# YgiN nanobody: candidate log

The target is the quinol monooxygenase YgiN from Actinomycetes, with this sequence: MHVLAEVRIGDLEQFLDVFADEGLGVRKGHGCRGTQVFTPADEDGRVVVLLDFPDHAAFEAFRTDPDAPPVMRRGGAQGPPTFTVLERVGVFPH

The starting nanobody, numbered sequentially from its first residue: QVQLQESGGGLEQPGGSLRLSCATSGVTLSDYLMGWYRQAPGKQRELVATFWAEDIPFYADFVEGRFTISRDNAKNTVYLQMNGLRPEDTAVYYCHAKDNSGRSLVPPEYWGQGTQVTVSS

Co-folded model of the target and the binder:
């Protein structure tokens, strides 16, 4: 199950440092299988993260984990992430 | 159809208290990230307090434990209790709602018209 997360941040390097360390602990604790991090080409101060969770219950437990906000704050988050749940409808390898 | 209406702003002395209210309509509060922002003259709008998940609050550093965000789902109302007011808290305070239903790639955001808070120096 894939989820797209968006969050406003103050500093990309600060965000990535925390995301790769403390953030990994929170995600892995809820069974997250991998992530990709993007910045929008036409917008500063926002990151977009593609998350891979085993099921909806794992994602919901992650979304409501009270340990996540302090970690996100240390990563320079300027507010809560918003999430879009995605269903994979195709994969087209090259 | 989302409407946000702030109330409770006014003039206070340093150390005083105000309670801001945001009456909402057209929302199911559990589907929206609700929060409070402020904008002082000549500054950019900044986060004051928000709900991270349903009842998990997140505060800006400058709040320093002085403000409390809360909500009453039965009344469709979000509150900001402001204690220990300082002159630097002088700003227009805005209620904010962001769709968190997971149904949109670009979740809609909504703003109230703002309520003025003025703390005398």
């Amino acid at each position: 199950m894939h989820v797209l997360a968006e969050v406003r941040i103050g500093d990309l390097e600060q965000f990535l440092d925390v995301f790769a360390d403390e953030g990994l602990g929170v995600r892995k604790g809820h069974g997250c299988r991998g992530t990709q991090v993007f910045t929008p080409a036409d917008e500063d101060g926002r990151v977009v993260v593609l998350l891979d969770f085993p099921d909806h219950a794992a994602f919901e437990a992650f979304r409501t984990d009270p340990d996540a906000p302090p970690v996100m704050r240390r990563g320079g988050a300027q507010g809560p992430p918003t999430f879009t749940v995605l269903e994979r409808v195709g994969v087209f390898p090259h | 159809q989302v409407q946000l209406q702030e109330s409770g702003g006014g003039l206070e002395q340093p150390g005083g208290s105000l309670r801001l209210s945001c009456a909402t309509s057209g929302v199911t509060l559990s589907d929206y990230l609700m929060g409070w922002y402020r904008q002082a003259p000549g500054k950019q709008r900044e986060l004051v307090a928000t709900f991270w998940a349903e009842d998990i609050p997140f505060y800006a550093d400058f709040v320093e434990g002085r403000f409390t965000i809360s909500r009453d789902n039965a009344k469709n109302t979000v509150y900001l209790q402001m204690n220990g007011l300082r002159p630097e808290d002088t700003a227009v305070y805005y209620c904010h709602a962001k769709d968190n239903s997971g149904r949109s790639l670009v979740p809609p955001e909504y703003w109230g018209q703002g309520t003025q808070v003025t703390v005398s120096s």

Every structure and every outcome on this page is computed; none of it comes from a binding assay.

## 1. T50→E

T50 sits in the binder's CDR2 and packs against P80, a proline in a loop of the target. The replacement puts a glutamate there.

One would expect the T50→E candidate to bind the target more weakly than the incumbent, so the starting design stays. The model settles on no reliable placement for E50, so there are no new contacts to read. A likely reason is that a negatively charged side chain gains little beside a nonpolar proline.

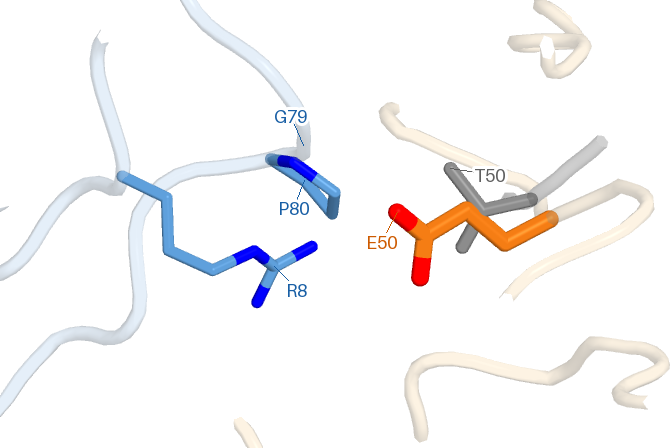
Close-up of T50→E, with the old side chain gray, the new one orange and target residues R8, G79 and P80 blue. Here and below, any dashes link polar atoms that lie close in one sampled model; the discussion ignores those that don't recur across predictions.

## 2. S104→F

S104 is in CDR3. Its backbone hydrogen-bonds to T84, on a strand of the target. The replacement swaps a small polar side chain for a large aromatic one.

The S104→F replacement is predicted to enhance affinity for the target, and it becomes the incumbent. F104 keeps the backbone hydrogen bond to T84, and its ring makes no listed contact with the target. The contacts therefore don't explain the gain.

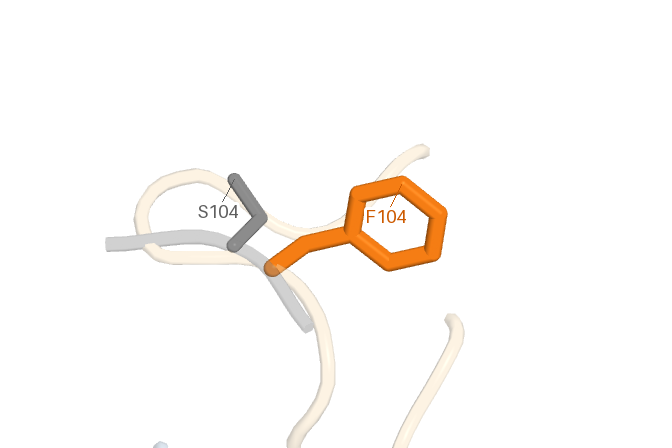
Close-up of S104→F, where no target residue is close enough to be drawn.

## 3. L33→Y/T50→M/W52→V/F58→T

Four binder residues change together. L33 in CDR1 and T50 in CDR2 both pack on the target's P80. W52, also in CDR2, covers target residues P69, M72, G79, P80 and P81. F58, further along CDR2, rests on the target's R73, Q78 and G79.

Taken alone, this four-part candidate may well bind the target far less tightly than the incumbent, as the predictions have it, and it is dropped. None of the new side chains gets a dependable position. V52 and T58 are both much smaller than the aromatic residues they replace, which probably leaves the prolines less well covered, but the candidate can't show which change matters most.

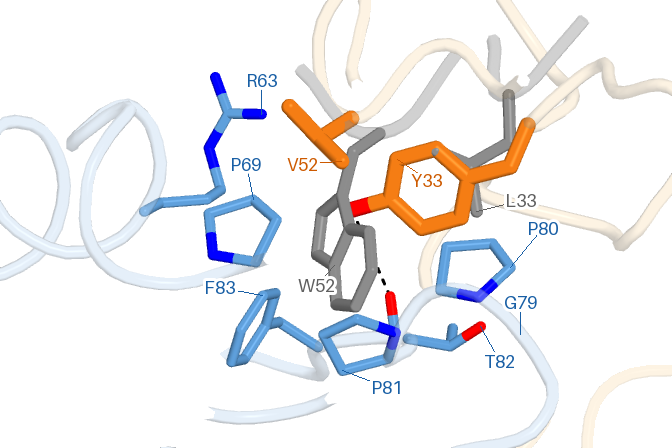
Close-up of W52→V and L33→Y, with target residues R63, P69, G79, P80, P81, T82 and F83.

## 4. K98→Q

K98, in CDR3, packs on T82, a strand residue of the target. The replacement trades a positively charged side chain for a neutral polar one.

One would expect the K98→Q candidate to bind the target more tightly than the incumbent, and it is carried forward. Q98 packs on T82 just as K98 does, so the listed contact is unchanged. The gain may come from losing a charge that has no partner at this spot.

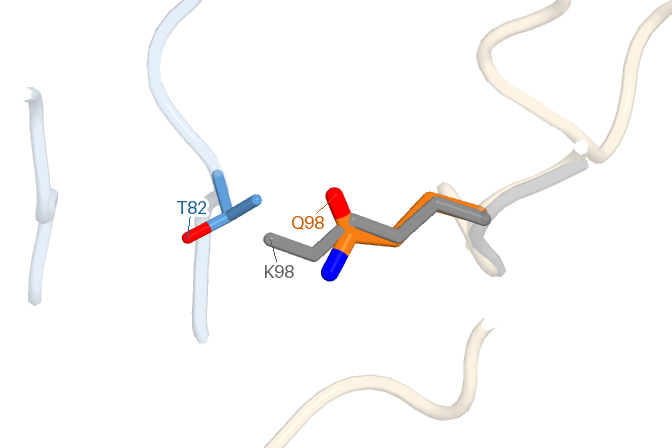
Close-up of K98→Q, with target residue T82.

## 5. P57→V/F58→Y/G102→L/V106→T

Two changes fall in CDR2 and two in CDR3. P57 and V106 have no steady contact with the target. F58 packs on the target's R73, Q78 and G79, while G102 shares a backbone-to-backbone hydrogen bond with V85 on a target strand.

The four-part replacement is predicted to enhance affinity for the target by a large margin, and it becomes the incumbent. Y58 packs on P69 and R73 and also hydrogen-bonds to R73. L102 keeps the bond to V85 and adds packing on F83 and V85. T106 hydrogen-bonds to E6 through both backbone and side chain. V57 still touches nothing steadily.

Elsewhere, W52 gains R73, while I56 loses P69, and Y59 and D61 lose their bonds to R73. The new nonpolar and polar contacts plausibly outweigh those losses, though the gain can't be assigned to any single change.

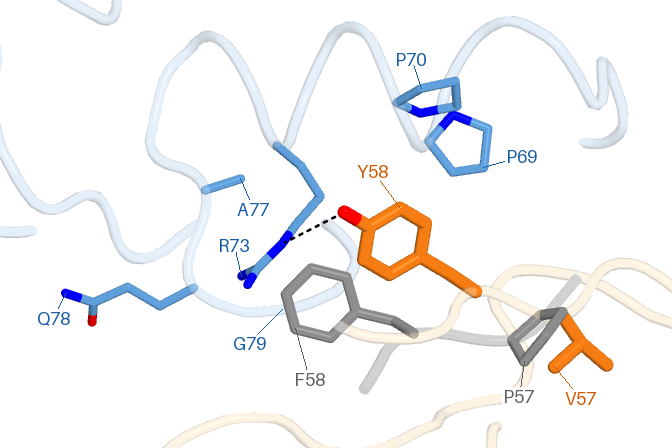
Close-up of F58→Y and P57→V, with target residues P69, P70, R73, A77, Q78 and G79.

## 6. L102→I

L102 now packs on the target's F83 and V85 and holds the backbone hydrogen bond to V85. The replacement is isoleucine, with the same number of carbons.

Taken alone, the L102→I candidate may well bind the target far less tightly than the incumbent, according to the model, and the incumbent stays. I102 has no steady contact in the new pose. T50, A53 and F104 also lose their contacts with P80, T64 and T84. In exchange, the binder's Y37 hydrogen-bonds to R8 and to the backbone of Q78, and R103 packs on T84.

Leucine and isoleucine are equally nonpolar and equal in size, so the shape of the side chain is the likelier cause.

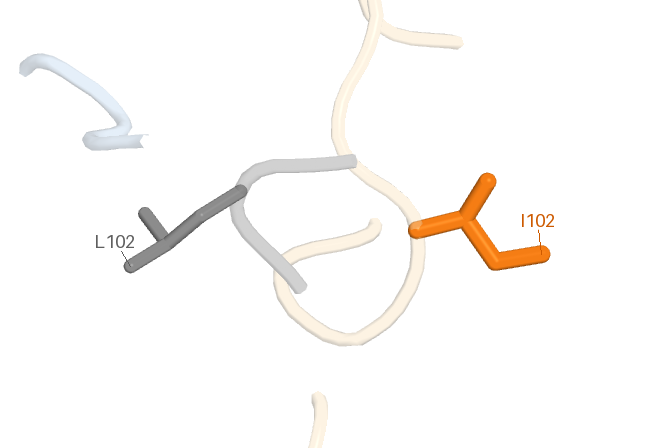
Close-up of L102→I, with the old binder laid onto the new pose and no target residue close enough to be drawn.

## 7. W52→F

W52 makes the broadest contact in CDR2, packing on the target's P69, M72, R73, G79, P80 and P81. Phenylalanine keeps an aromatic ring but is smaller.

One would expect the W52→F candidate to bind the target much more weakly than the incumbent, which therefore stays. F52 still packs on P69, M72, P80 and P81 but no longer reaches R73 or G79. The smaller ring probably covers too little of this surface.

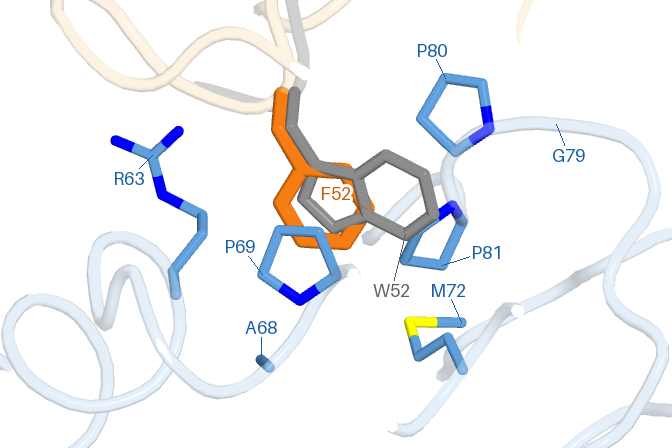
Close-up of W52→F, with target residues R63, A68, P69, M72, G79, P80 and P81.

## 8. A53→Q/Q98→N/L102→I/L105→V

A53 in CDR2 packs on T64, on a helix of the target. The other three changes are in CDR3, where Q98 packs on T82, L102 on F83 and V85, and L105 on T84.

The four-part replacement is predicted to reduce affinity for the target greatly, and it isn't kept. The model gives no trustworthy position for any of the new residues. L102→I alone has the same large predicted cost in this background, so it may account for much of the result. What the other three contribute remains open.

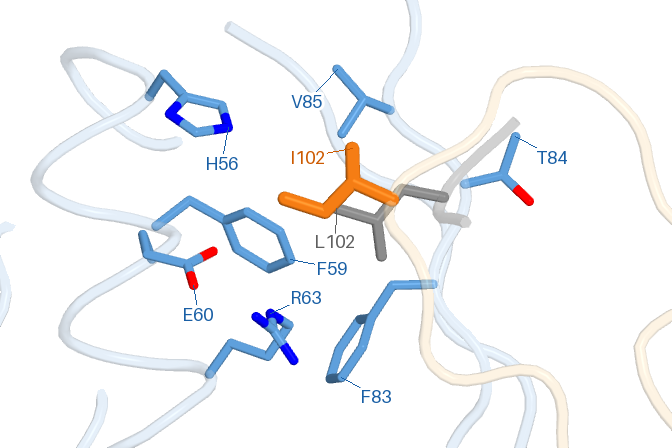
Close-up of L102→I, with target residues H56, F59, E60, R63, F83, T84 and V85.

## 9. F51→M/Y58→W/Q98→R/L105→V

F51 in CDR2 only grazes the target's P80. Y58 packs on P69 and R73 and hydrogen-bonds to R73. In CDR3, Q98 packs on T82 and L105 on T84.

Taken alone, this candidate may well bind the target far less tightly than the incumbent, by the computed ranking, and the incumbent stays. The new side chains can't be placed with confidence. R98 brings back a positive charge where removing one is predicted to help, which may contribute, but four changes at once leave the cause unresolved.

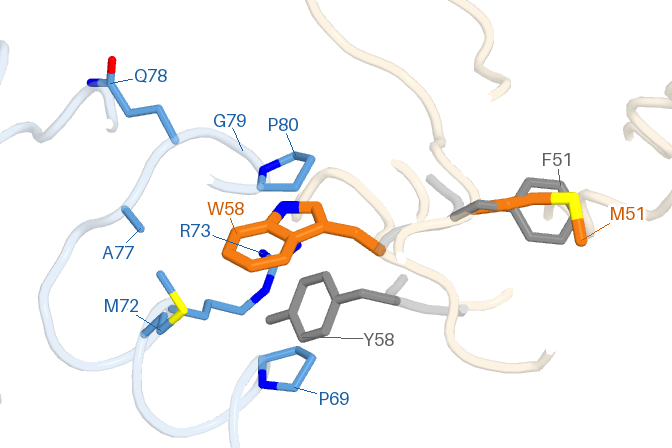
Close-up of Y58→W and F51→M, with target residues P69, M72, R73, A77, Q78, G79 and P80.

## 10. L105→F

L105, near the end of CDR3, packs on the target's T84. The replacement is larger and aromatic.

One would expect the L105→F candidate to bind the target about as tightly as the incumbent, which is retained. F105 packs on L4 and L86 as well as T84. Meanwhile the binder's E54 forms a salt bridge with R63 but also comes close to E60, which has the same charge. That repulsion may offset some of the added contact.

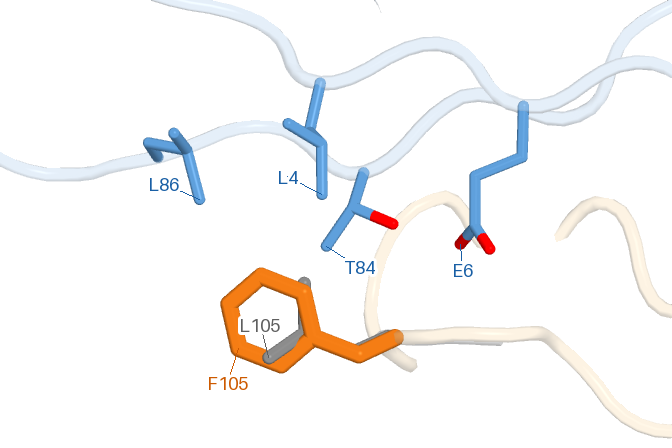
Close-up of L105→F, with target residues L4, E6, T84 and L86.

## 11. T50→L/F51→M/I56→Y/T106→K

Three changes are in CDR2, where T50 packs on the target's P80, F51 grazes the same proline, and I56 packs on T64 and P66. The fourth is T106 in CDR3, which hydrogen-bonds to E6 through backbone and side chain.

The four-part replacement is predicted to reduce affinity for the target greatly, and it goes no further. None of the new residues has a position firm enough to interpret, so the contacts don't show which change does the harm.

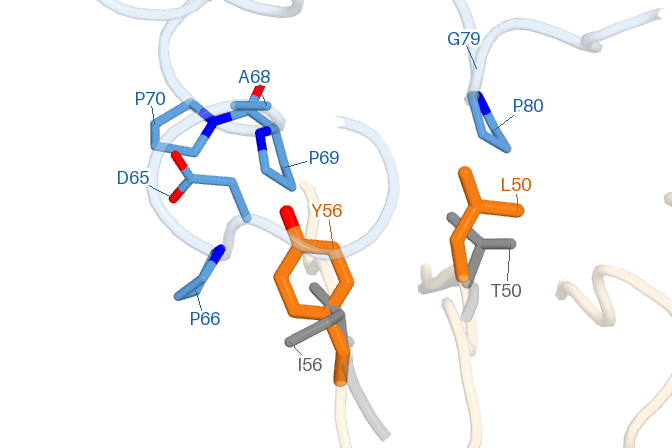
Close-up of I56→Y and T50→L, with the variant laid onto the earlier design's pose and target residues D65, P66, A68, P69, P70, G79 and P80.

## 12. W52→L

The broad tryptophan contact with P69, M72, R73, G79, P80 and P81 is replaced again, this time by a nonpolar side chain with no ring.

Taken alone, the W52→L candidate may well bind the target far less tightly than the incumbent, as modelled, and the incumbent stays. L52 has no reliable pose. Like phenylalanine, leucine is smaller than tryptophan, so lost size is a likely common cause.

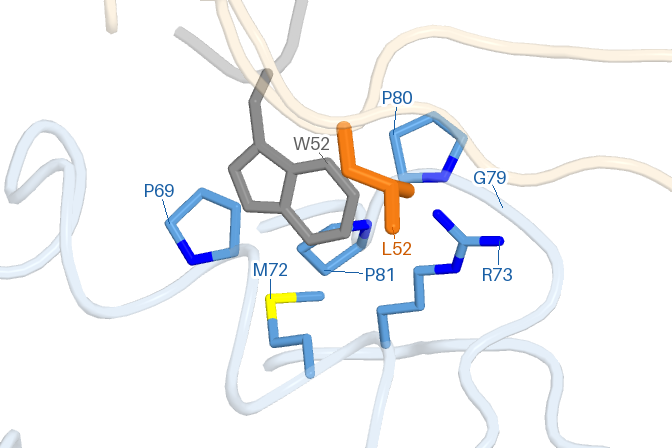
Close-up of W52→L, with target residues P69, M72, R73, G79, P80 and P81.

## 13. E54→P/N100→D/F104→T

E54 in CDR2 has no steady contact with the target. In CDR3, N100 just reaches the target's R63, and F104 hydrogen-bonds to T84 through its backbone.

One would expect this three-part candidate to bind the target more tightly than the incumbent, and it is carried forward. P54 packs on R63, D100 forms a salt bridge with R63, and L102 now touches R63 too. T104 keeps the backbone bond to T84. The opposite charges of D100 and R63 probably help, though the three changes aren't tested separately.

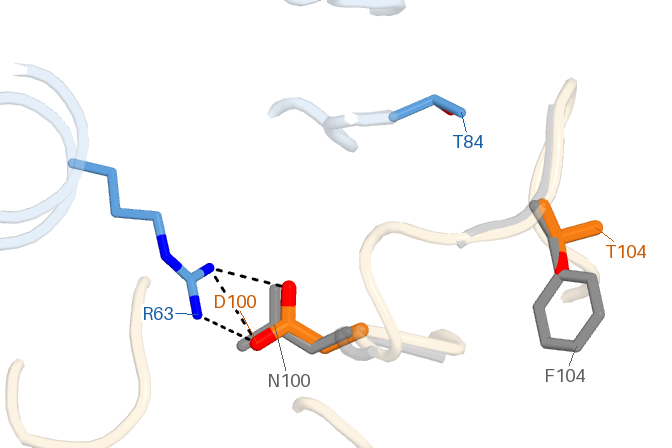
Close-up of F104→T and N100→D, with target residues R63 and T84.

## 14. D100→P/L102→A/T106→L

All three changes are in CDR3. D100 holds the salt bridge with the target's R63. L102 packs on R63, F83 and V85 and keeps its backbone bond to V85, and T106 hydrogen-bonds to E6.

The three-part replacement is predicted to reduce affinity for the target greatly, so the incumbent stays. P100 packs on T82 and A102 has no steady contact. L106 keeps a backbone bond to E6 and packs on R46. Y37 bonds to R8 and the backbone of Q78, and E109 pairs with R46, but T50, A53 and T104 lose their contacts. Alanine is probably too small to replace L102's packing, though the changes are not separated.

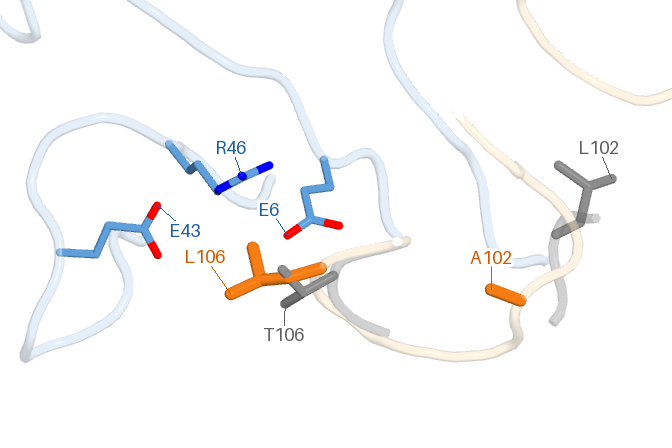
Close-up of L102→A and T106→L, with the old binder laid onto the new pose and target residues E6, E43 and R46.

## 15. L33→T/L102→I/L105→I/E109→V

L33 in CDR1 packs on the target's P80. In CDR3, L102 packs on R63, F83 and V85, L105 packs on T84, and E109 forms a salt bridge with R8.

Taken alone, this four-part candidate may well bind the target far less tightly than the incumbent, on the computed ranking, and it is set aside. No new side chain is placed convincingly. Valine can't form the salt bridge with R8, which may add to the cost already predicted for L102→I by itself in an earlier background.

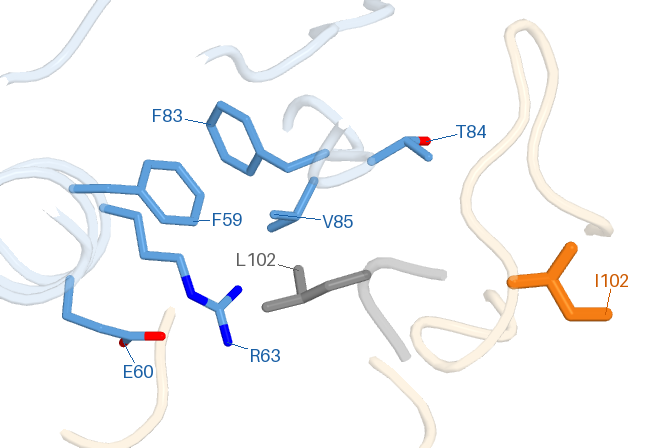
Close-up of L102→I, with the variant laid onto the earlier design's pose and target residues F59, E60, R63, F83, T84 and V85.

## 16. W52→M/A53→Q/T106→K

W52 provides the broad contact around the target's prolines, A53 packs on T64, and T106 hydrogen-bonds to E6. All three change together.

One would expect this candidate to bind the target much more weakly than the incumbent, which remains in place. The model offers no firm pose for the new residues. Methionine, like the other replacements tried at position 52, is smaller than tryptophan, which may explain part of the loss.

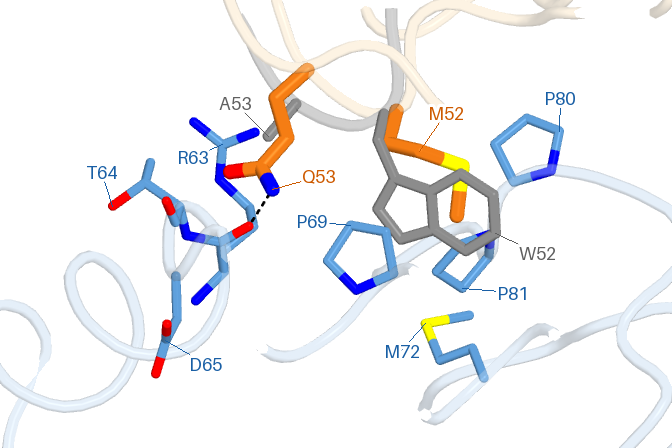
Close-up of W52→M and A53→Q, with target residues R63, T64, D65, P69, M72, P80 and P81.

## Final design and what this target wants

The overall best is the candidate from section 13, predicted to bind far more tightly than the starting design: QVQLQESGGGLEQPGGSLRLSCATSGVTLSDYLMGWYRQAPGKQRELVATFWAPDIVYYADFVEGRFTISRDNAKNTVYLQMNGLRPEDTAVYYCHAQDDSLRTLTPPEYWGQGTQVTVSS

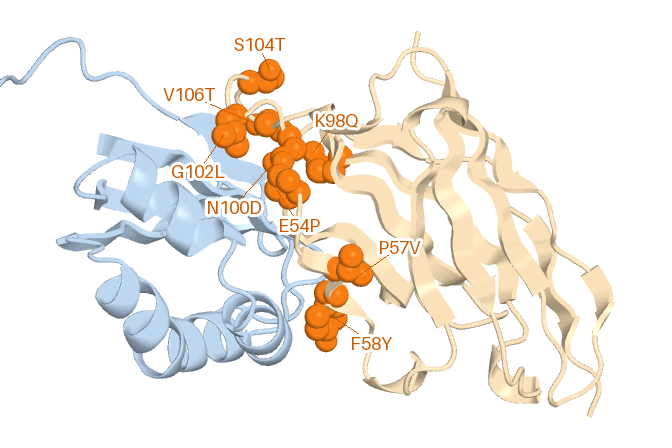
The whole final complex, with the target pale blue, the binder pale orange and the side chains that differ from the start shown as orange spheres.

The predictions favor a large aromatic residue at 52, set against the target's P69, M72, R73, G79, P80 and P81. Tryptophan is the one to keep: phenylalanine and leucine each carry a large predicted cost alone, and valine and methionine appear only in groups that fare badly.

Position 102 favors leucine, which packs on R63, F83 and V85. Isoleucine is predicted to be much worse by itself, and alanine fails as part of a group.

Near P80, position 50 is best left as threonine. Glutamate is predicted to be worse alone, while methionine and leucine are tested only in company. At 98, a neutral glutamine is favored over lysine beside T82. Position 105 accepts leucine or phenylalanine about equally.

Other preferences rest on grouped changes and are less certain. Y58 suits R73, T106 suits E6, and D100 with P54 suits R63. At 104, serine, phenylalanine and threonine all keep the backbone bond to T84, so the side chain there seems open to variation. L33, A53, I56 and E109 make contacts worth preserving, but no replacement tests any of them singly.

In short, the predictions favor broad nonpolar cover over the prolines, a leucine against the strand, and polar or charged partners for R63, R73, E6 and R8. They count against shrinking W52, reshaping L102 or placing a negative charge beside P80.